# Mutating a minibinder against an AMP-binding enzyme

Our target was an AMP-binding enzyme from Kibdelosporangium philippinense, possibly just one domain of it.

Target sequence: MVHLGRVDNQIKIRGYRVELGEIEAAIRKHPAVADVVVVASPRTGDTELVALYTGEPVTTGELTRLLREHLPIYMVPHRYQHQDSFPLNVNGKFDRLALSRQA

Starting minibinder: SDEFEKAFREHEAEIYNKALAYAEEHFSESEEDLFDAIEYYVYYNYFPIYMDLAKRLGKNYSYREIMRMIKRDSRGLIRRIKREALRRRRARQ

Structure prediction before any mutation:
Amino acid sequence: MVHLGRVDNQIKIRGYRVELGEIEAAIRKHPAVADVVVVASPRTGDTELVALYTGEPVTTGELTRLLREHLPIYMVPHRYQHQDSFPLNVNGKFDRLALSRQA
Amino acid sequence: SDEFEKAFREHEAEIYNKALAYAEEHFSESEEDLFDAIEYYVYYNYFPIYMDLAKRLGKNYSYREIMRMIKRDSRGLIRRIKREALRRRRARQ
């Protein structure tokens, strides 16, 4: 019994288990956001969350305010990056590795 | 409460400096967004400190109780960071 994908979507932030899909779902509720991928980016010895999204640009403050209402503080991303489209992998899915390298 | 005040003060200088550095990444944004970034970052850094201390003391505080304590305790620190961040942003033009 193999649970592929579930391990890849869970990380530890400051000692807390974090489901990246839960953060993505919360961001996707904003009407200006089309697609979103949340990645973990190493920075100064800490893992930081970066939300990469498509659609219309939204200010960081607006997204942060939205997420703080629905998520605990340790799940709120440090940075938000708007882009026109996401690269796809060979399977036709969003290329999370490529996106993680961008972050 | 004495233990939480002690922990708050023990980390205050470090978090002040880190929060100012984080604020500089947001200098191009509106004042409202800059302030939200500062508040977010201060709370984010104090949360594990308060949670770990509560565990060591055998206290069973909820998430909301911990956040309320952090917001109360950090009010002055956040004001200081906001004031200094605005000063630095103005100095850059």

Every structure and verdict here came from computed predictions of the interface, not from measurement.

## 1. His26 to Phe

We began in the binder's first helix, changing His26, which rested against the target's Thr60, to Phe. The mutant was predicted to bind about as well as the parent sequence, here the starting design, and was not kept. Phe lay against the same threonine, so either ring apparently served.

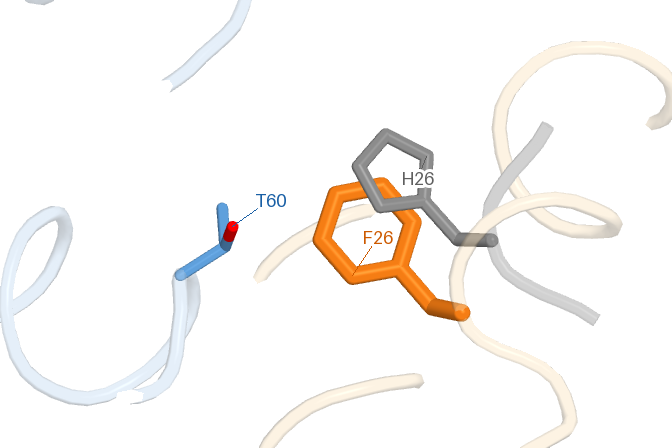
His26 to Phe beside the target's Thr60, with the old side chain in gray, the new one in orange and the target in blue. These views use one predicted model apiece and draw its polar contacts as dashes; a bond that most other predictions lack is treated as absent in the text.

## 2. Tyr22 to Val, Tyr40 to His, Tyr43 to Trp, Met67 to Glu

These mutations spanned all three binder helices. Tyr22, in the first, hydrogen-bonded to the backbone of the target's His78. In the second, Tyr40 nestled against the target's Thr64, Ile73, Val76 and His78 and bonded to Val76's backbone, while Tyr43 leaned on its Arg68 and Ile73. Met67, in the third, also touched Ile73.

As far as predicted binding went, the combination was severely detrimental. The mutant could not be placed reliably on the target. Shrinking Tyr40 or putting a charge beside the hydrophobic Ile73 may have hurt, but we cannot separate the causes.

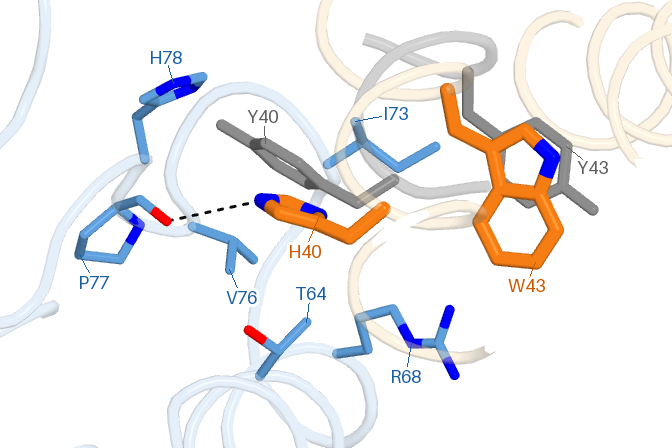
Tyr40 to His and Tyr43 to Trp, with the target's Thr64, Arg68, Ile73 and Val76 to His78.

## 3. Tyr22 to Trp, Glu29 to Asp, Tyr41 to His, Tyr44 to Phe

Here the binder's Tyr22 had its backbone bond to the target's His78, and Glu29, in a loop, grazed the target's Thr60. On the binder's second helix, Tyr41 and Tyr44 lay against the target's His78 and Ile73, respectively.

Following these mutations, the modelled complex showed impaired binding. Trp22 touched His78 without the hydrogen bond, Asp29 lost contact, and His41 only brushed His78. Phe44 spread across the target's Arg14, Ile73 and Tyr74, but the weaker hold around His78 may have outweighed that.

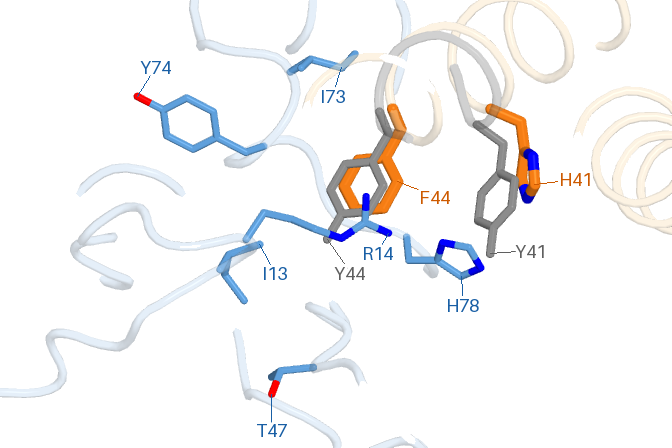
Tyr44 to Phe and Tyr41 to His, with target residues including Arg14, Ile73, Tyr74 and His78.

## 4. Glu29 to Ser, Asn45 to Gln, Phe47 to Ile, Met67 to Ile

The binder's Glu29 and Asn45 had little or no contact with the target. Phe47, on its second helix, covered the target's Tyr16, Ile73 and Tyr74, and Met67 met Ile73.

Predicted affinity turned out far lower, and no trustworthy arrangement of the complex emerged. Isoleucine branches close to the backbone and might have fitted this hydrophobic patch poorly, though neither isoleucine was tested alone.

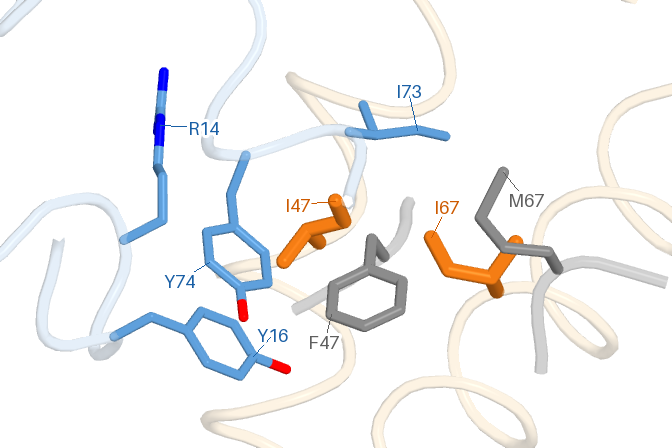
Phe47 to Ile and Met67 to Ile, near the target's Arg14, Tyr16, Ile73 and Tyr74.

## 5. Tyr40 to Arg

Now consider the binder's Tyr40 by itself, its ring seated among the target's Thr64, Ile73, Val76 and His78. With Arg there, affinity was expected to decrease sharply.

Arg40 touched the target's Thr64, Arg68 and Ile73 but gave up Val76, its backbone bond and His78. The binder also lost Glu39's salt bridge to Arg68 and Tyr44's contact with Ile73. A flexible, positive chain was probably a poor substitute for a ring, especially beside a target arginine.

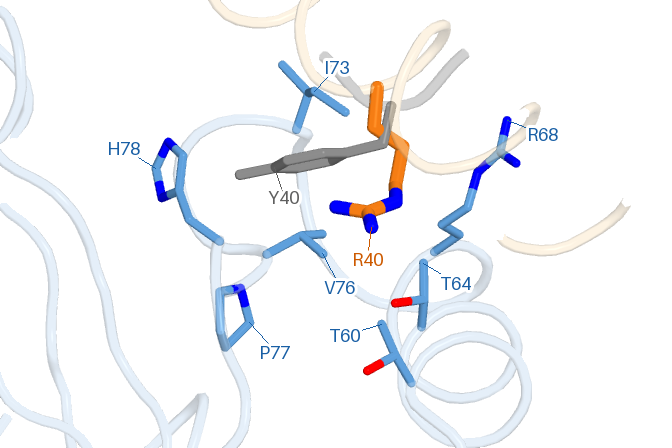
Tyr40 to Arg, with target residues including Thr64, Arg68, Ile73, Val76 and His78.

## 6. Glu25 to Asp, Glu32 to Ser, Tyr41 to Phe, Tyr63 to Asp

The binder's Glu25, in the first helix, skimmed the target's Arg79. In the second, Glu32 formed a salt bridge with the target's Arg65, and Tyr41 touched its His78. Tyr63, in the third, sat against the target's Pro72 and hydrogen-bonded to its Ile73 backbone.

This mutant was predicted to bind less tightly than the parent sequence. Phe41 kept its contact, but Asp25 had none, Ser32 hardly reached Arg65, and Asp63 only grazed the target's Tyr74. Losing the salt bridge and Tyr63's grip could both have contributed.

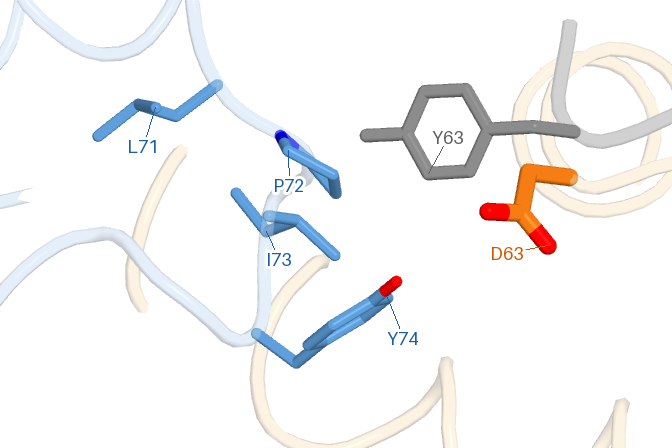
Tyr63 to Asp, beside the target's Leu71, Pro72, Ile73 and Tyr74.

## 7. Tyr22 to Phe, Glu25 to Arg, Asp36 to Asn, Tyr63 to Phe

The binder's Tyr22 and Tyr63 both bonded to target backbone, at His78 and Ile73. Glu25 lay near the target's Arg79, and Asp36, on the second helix, paired with its Arg65.

For predicted binding, this set was detrimental. Lacking hydroxyls, Phe22 and Phe63 touched the target's His78 and Pro72 without those bonds. Arg25 bridged to the target's Glu48 but approached the like-charged Arg79, and Asn36 traded its salt bridge for contact with the target's Thr64 and a hydrogen bond to its Arg68. The binder's Tyr44 gained bonds to the target's Arg14 and Asp46, apparently too little to compensate.

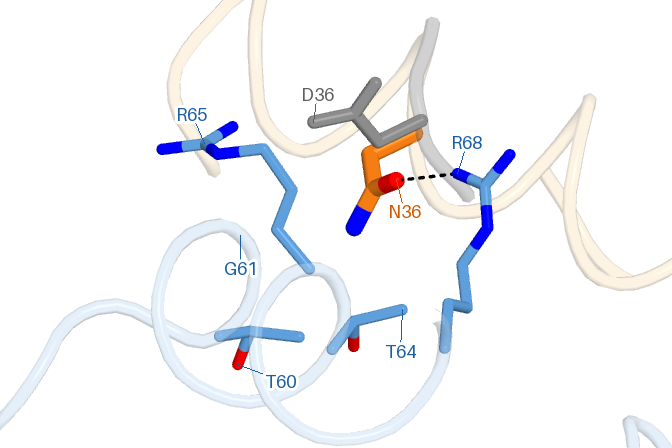
Asp36 to Asn, with the target's Thr60, Gly61, Thr64, Arg65 and Arg68.

## 8. Glu39 to Asp, Tyr40 to Arg, Tyr44 to Trp, Phe47 to Val

All four sat along the binder's second helix. Glu39 paired with the target's Arg68, while the three rings gathered around its Ile73.

Following these mutations, predicted binding was badly impaired, with no dependable placement of the binder. Arg40 had been very damaging alone, so it may have been enough to explain this.

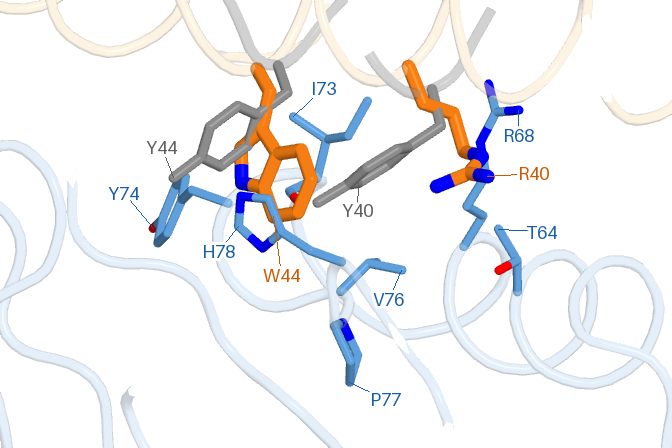
Tyr40 to Arg and Tyr44 to Trp, with target residues including Arg68, Ile73, Tyr74 and His78.

## 9. Tyr63 to Arg

Back on the third helix, the binder's Tyr63 rested on the target's Pro72 and bonded to its Ile73 backbone. With Arg in its place, computed affinity turned out lower.

Arg63 lay against the target's Tyr74 and hydrogen-bonded to it, but abandoned both original contacts. Tyrosine probably suited this spot because it offered a ring for the proline and a hydroxyl for the backbone together.

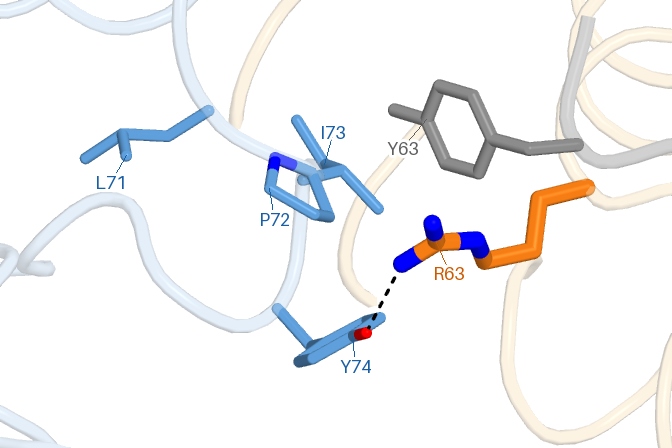
Tyr63 to Arg, next to the target's Leu71, Pro72, Ile73 and Tyr74.

## 10. Glu39 to Tyr

What about the salt bridge between the binder's Glu39 and the target's Arg68? With Tyr at that position, affinity was expected to stay about the same, and the parent sequence stood.

Tyr39 scarcely reached Arg68, but the binder's Asp36 picked up a salt bridge to it. A neighbouring acid seems to have covered the loss.

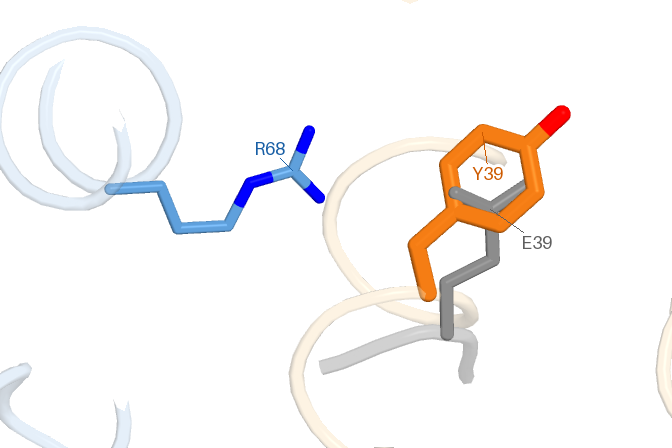
Glu39 to Tyr, alongside the target's Arg68.

## 11. Tyr40 to Trp

We returned to the binder's Tyr40, which touched the target's Thr64, Ile73, Val76 and His78 and bonded to the Val76 backbone. The Trp mutant was predicted to bind more tightly, and it became the parent sequence.

Trp40 lay against Ile73, Val76, His78 and now the target's Pro77, with its hydrogen bond going to the Ile73 backbone. The binder's Tyr44 lost its contact with Ile73. In this setting, the larger ring plausibly fitted better while still supplying a hydrogen-bond donor.

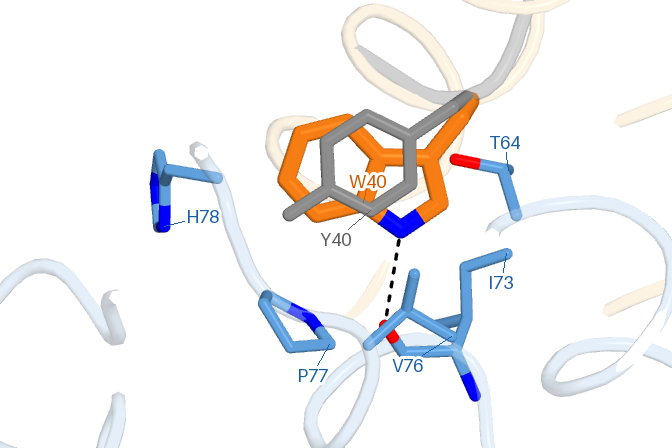
Tyr40 to Trp, among the target's Thr64, Ile73, Val76, Pro77 and His78.

## 12. Asp36 to Val, Ala37 to Leu, Tyr43 to Glu, Phe47 to Leu

On the binder's second helix, Asp36 paired with the target's Arg65, and Ala37 had no lasting contact. Tyr43 touched the target's Ile73, and Phe47 covered its Tyr16, Ile73 and Tyr74.

In terms of predicted binding, the set was beneficial, and all four mutations entered the parent sequence. Val36 lay against the target's Thr64 and Arg65, and Leu37 reached its Thr60, Gly61 and Thr64. Glu43 formed a salt bridge with the target's Arg68, while Leu47 kept Phe47's partners.

Elsewhere, the binder's Glu29 gained backbone bonds at Thr60 and Gly61. Its Lys18 moved away from the target's like-charged Arg14, although Asn45 lost a bond to that arginine and Tyr44 lost touch with the target's Ile13. Closer packing along the target helix and the new charge pair were plausible reasons, but no single mutation can take the credit.

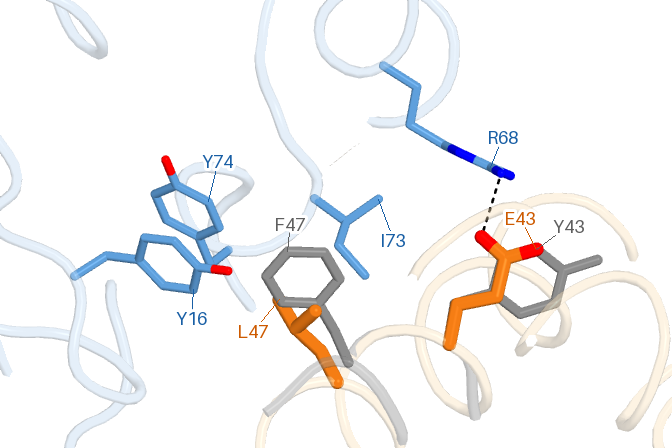
Phe47 to Leu and Tyr43 to Glu, with the target's Tyr16, Arg68, Ile73 and Tyr74.

## 13. Ser28 to Gly

The binder's Ser28 sat in the loop between the first two helices, without a persistent target contact. Following the mutation to Gly, the modelled complex showed essentially unchanged binding, and Ser stayed. Gly28 made no regular contact either, which probably explains the indifference.

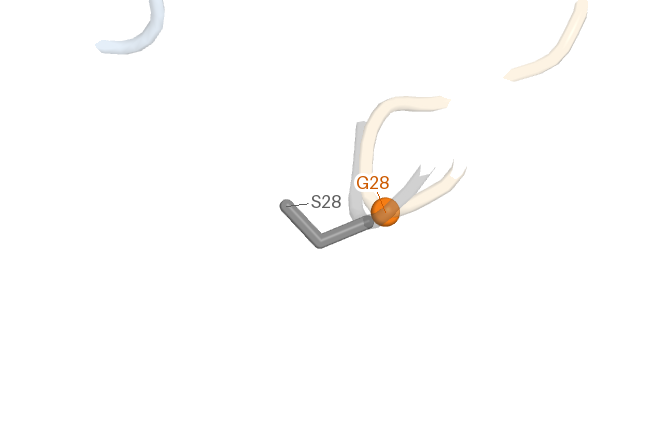
Ser28 to Gly, with no target residue near enough to draw.

## 14. Trp40 to Tyr

By now the binder's Trp40 touched the target's Thr64, Arg68, Ile73 and Val76 through His78, and bonded to the Ile73 backbone. With Tyr restored, predicted affinity turned out about the same, so Trp remained.

Tyr40 kept much of that packing and hydrogen-bonded to His78 and the backbones of Val76 and Pro77. The binder's Tyr41 gained contact with His78 and its Tyr63 with Ile73, while Leu47 let go of Ile73. Tryptophan's earlier advantage therefore seems to have depended on the surrounding sequence.

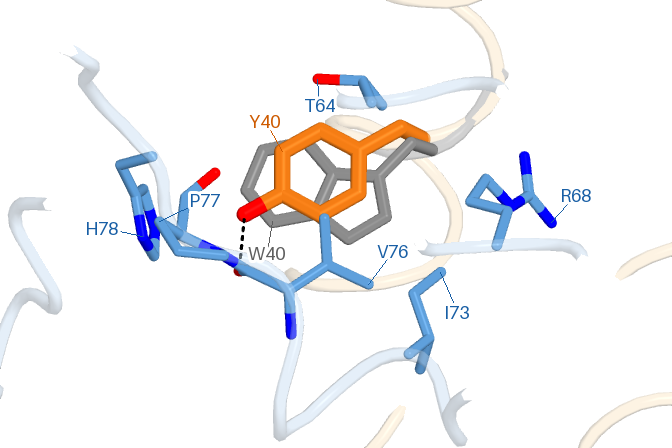
Trp40 to Tyr, with the target's Thr64, Arg68, Ile73, Val76, Pro77 and His78.

## 15. Leu47 to Met

The binder's Leu47 covered the target's Tyr16, Ile73 and Tyr74. With Met there, affinity was expected to stay roughly put, and Leu was retained. Met47 held Tyr16 and Ile73 but not Tyr74, suggesting that a flexible hydrophobic chain of similar size was sufficient.

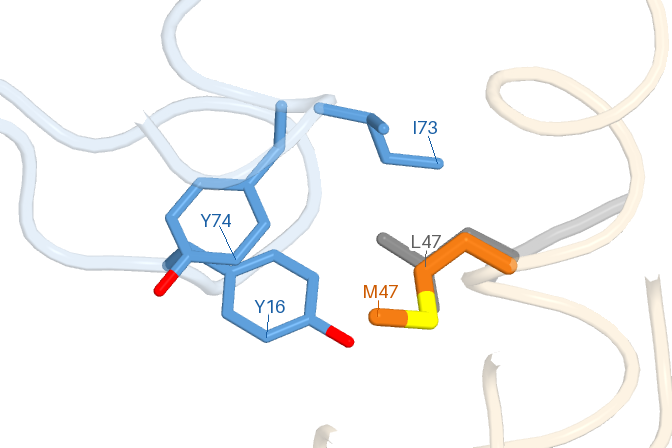
Leu47 to Met, against the target's Tyr16, Ile73 and Tyr74.

## 16. Glu32 to Ser, Leu37 to Asn, Asn45 to Leu, Tyr63 to Asn

The binder's Glu32 paired with the target's Arg65, Leu37 lay on its Thr60, Gly61 and Thr64, and Asn45 brushed its Arg14. The binder's Tyr63 touched the target's Pro72 and Tyr74 and bonded to its Ile73 backbone.

The mutant was predicted to bind less tightly than the parent sequence. Ser32 hydrogen-bonded to Arg65, Asn37 to both threonines, and Leu45 to Arg14 through backbone, but Asn63 lost the target. The binder's Glu29 and Tyr44 rearranged their bonds, and Glu39 lost its salt bridge to the target's Arg68. The new hydrogen bonds probably could not replace the lost packing and charge pairs.

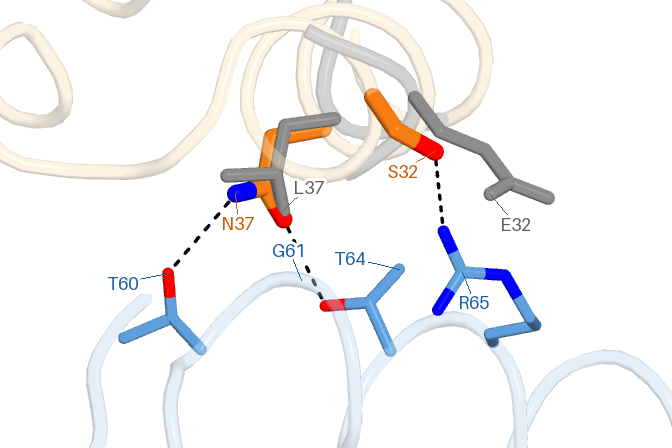
Leu37 to Asn and Glu32 to Ser, with the target's Thr60, Gly61, Thr64 and Arg65.

## What the predictions favored

The best design came from mutant 12, combining Tyr40 to Trp with Asp36 to Val, Ala37 to Leu, Tyr43 to Glu and Phe47 to Leu. It was predicted to bind far better than the starting design, with a confidently modelled interface.

Final sequence: SDEFEKAFREHEAEIYNKALAYAEEHFSESEEDLFVLIEWYVEYNYLPIYMDLAKRLGKNYSYREIMRMIKRDSRGLIRRIKREALRRRRARQ

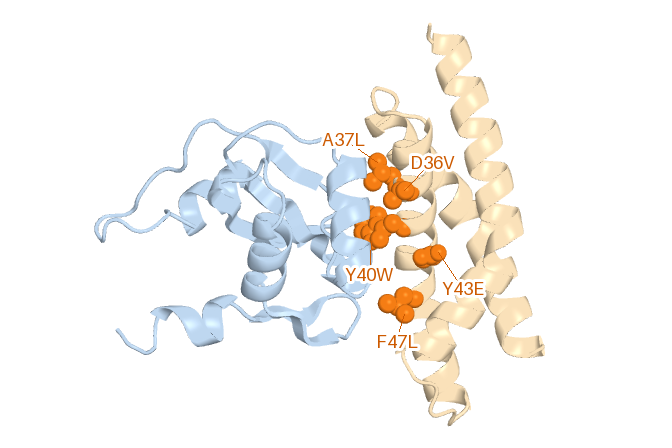
The final complex, with the target in pale blue, the binder in pale orange and side chains that differ from the start as orange spheres.

So what did this target want? The predictions favored hydrophobic cover around its Ile73, led by the binder's second helix. Binder position 40 did best with an aromatic hydrogen-bond donor, Trp or Tyr. At position 47, Leu and Met served equally against the target's Tyr16 and Ile73, with Tyr44, Met51 and Met67 completing the cover. Binder position 63 favored Tyr, whose hydroxyl could reach the target's backbone, and the binder's Tyr22 made a similar bond at the target's His78.

Along the target helix from Thr60 to Arg68, the favored design placed nonpolar side chains at binder positions 36 and 37, though these arrived as part of a group. Acids flanked them, with Glu32 and Asp33 facing the target's Arg65, and Glu39 and Glu43 its Arg68.

The clearest things to avoid were Arg at binder positions 40 and 63. Every mutant that replaced Tyr63 or Tyr22 was predicted to bind worse, as were those with Ile or Val at position 47, although only the Tyr63 to Arg mutation among these was tested alone.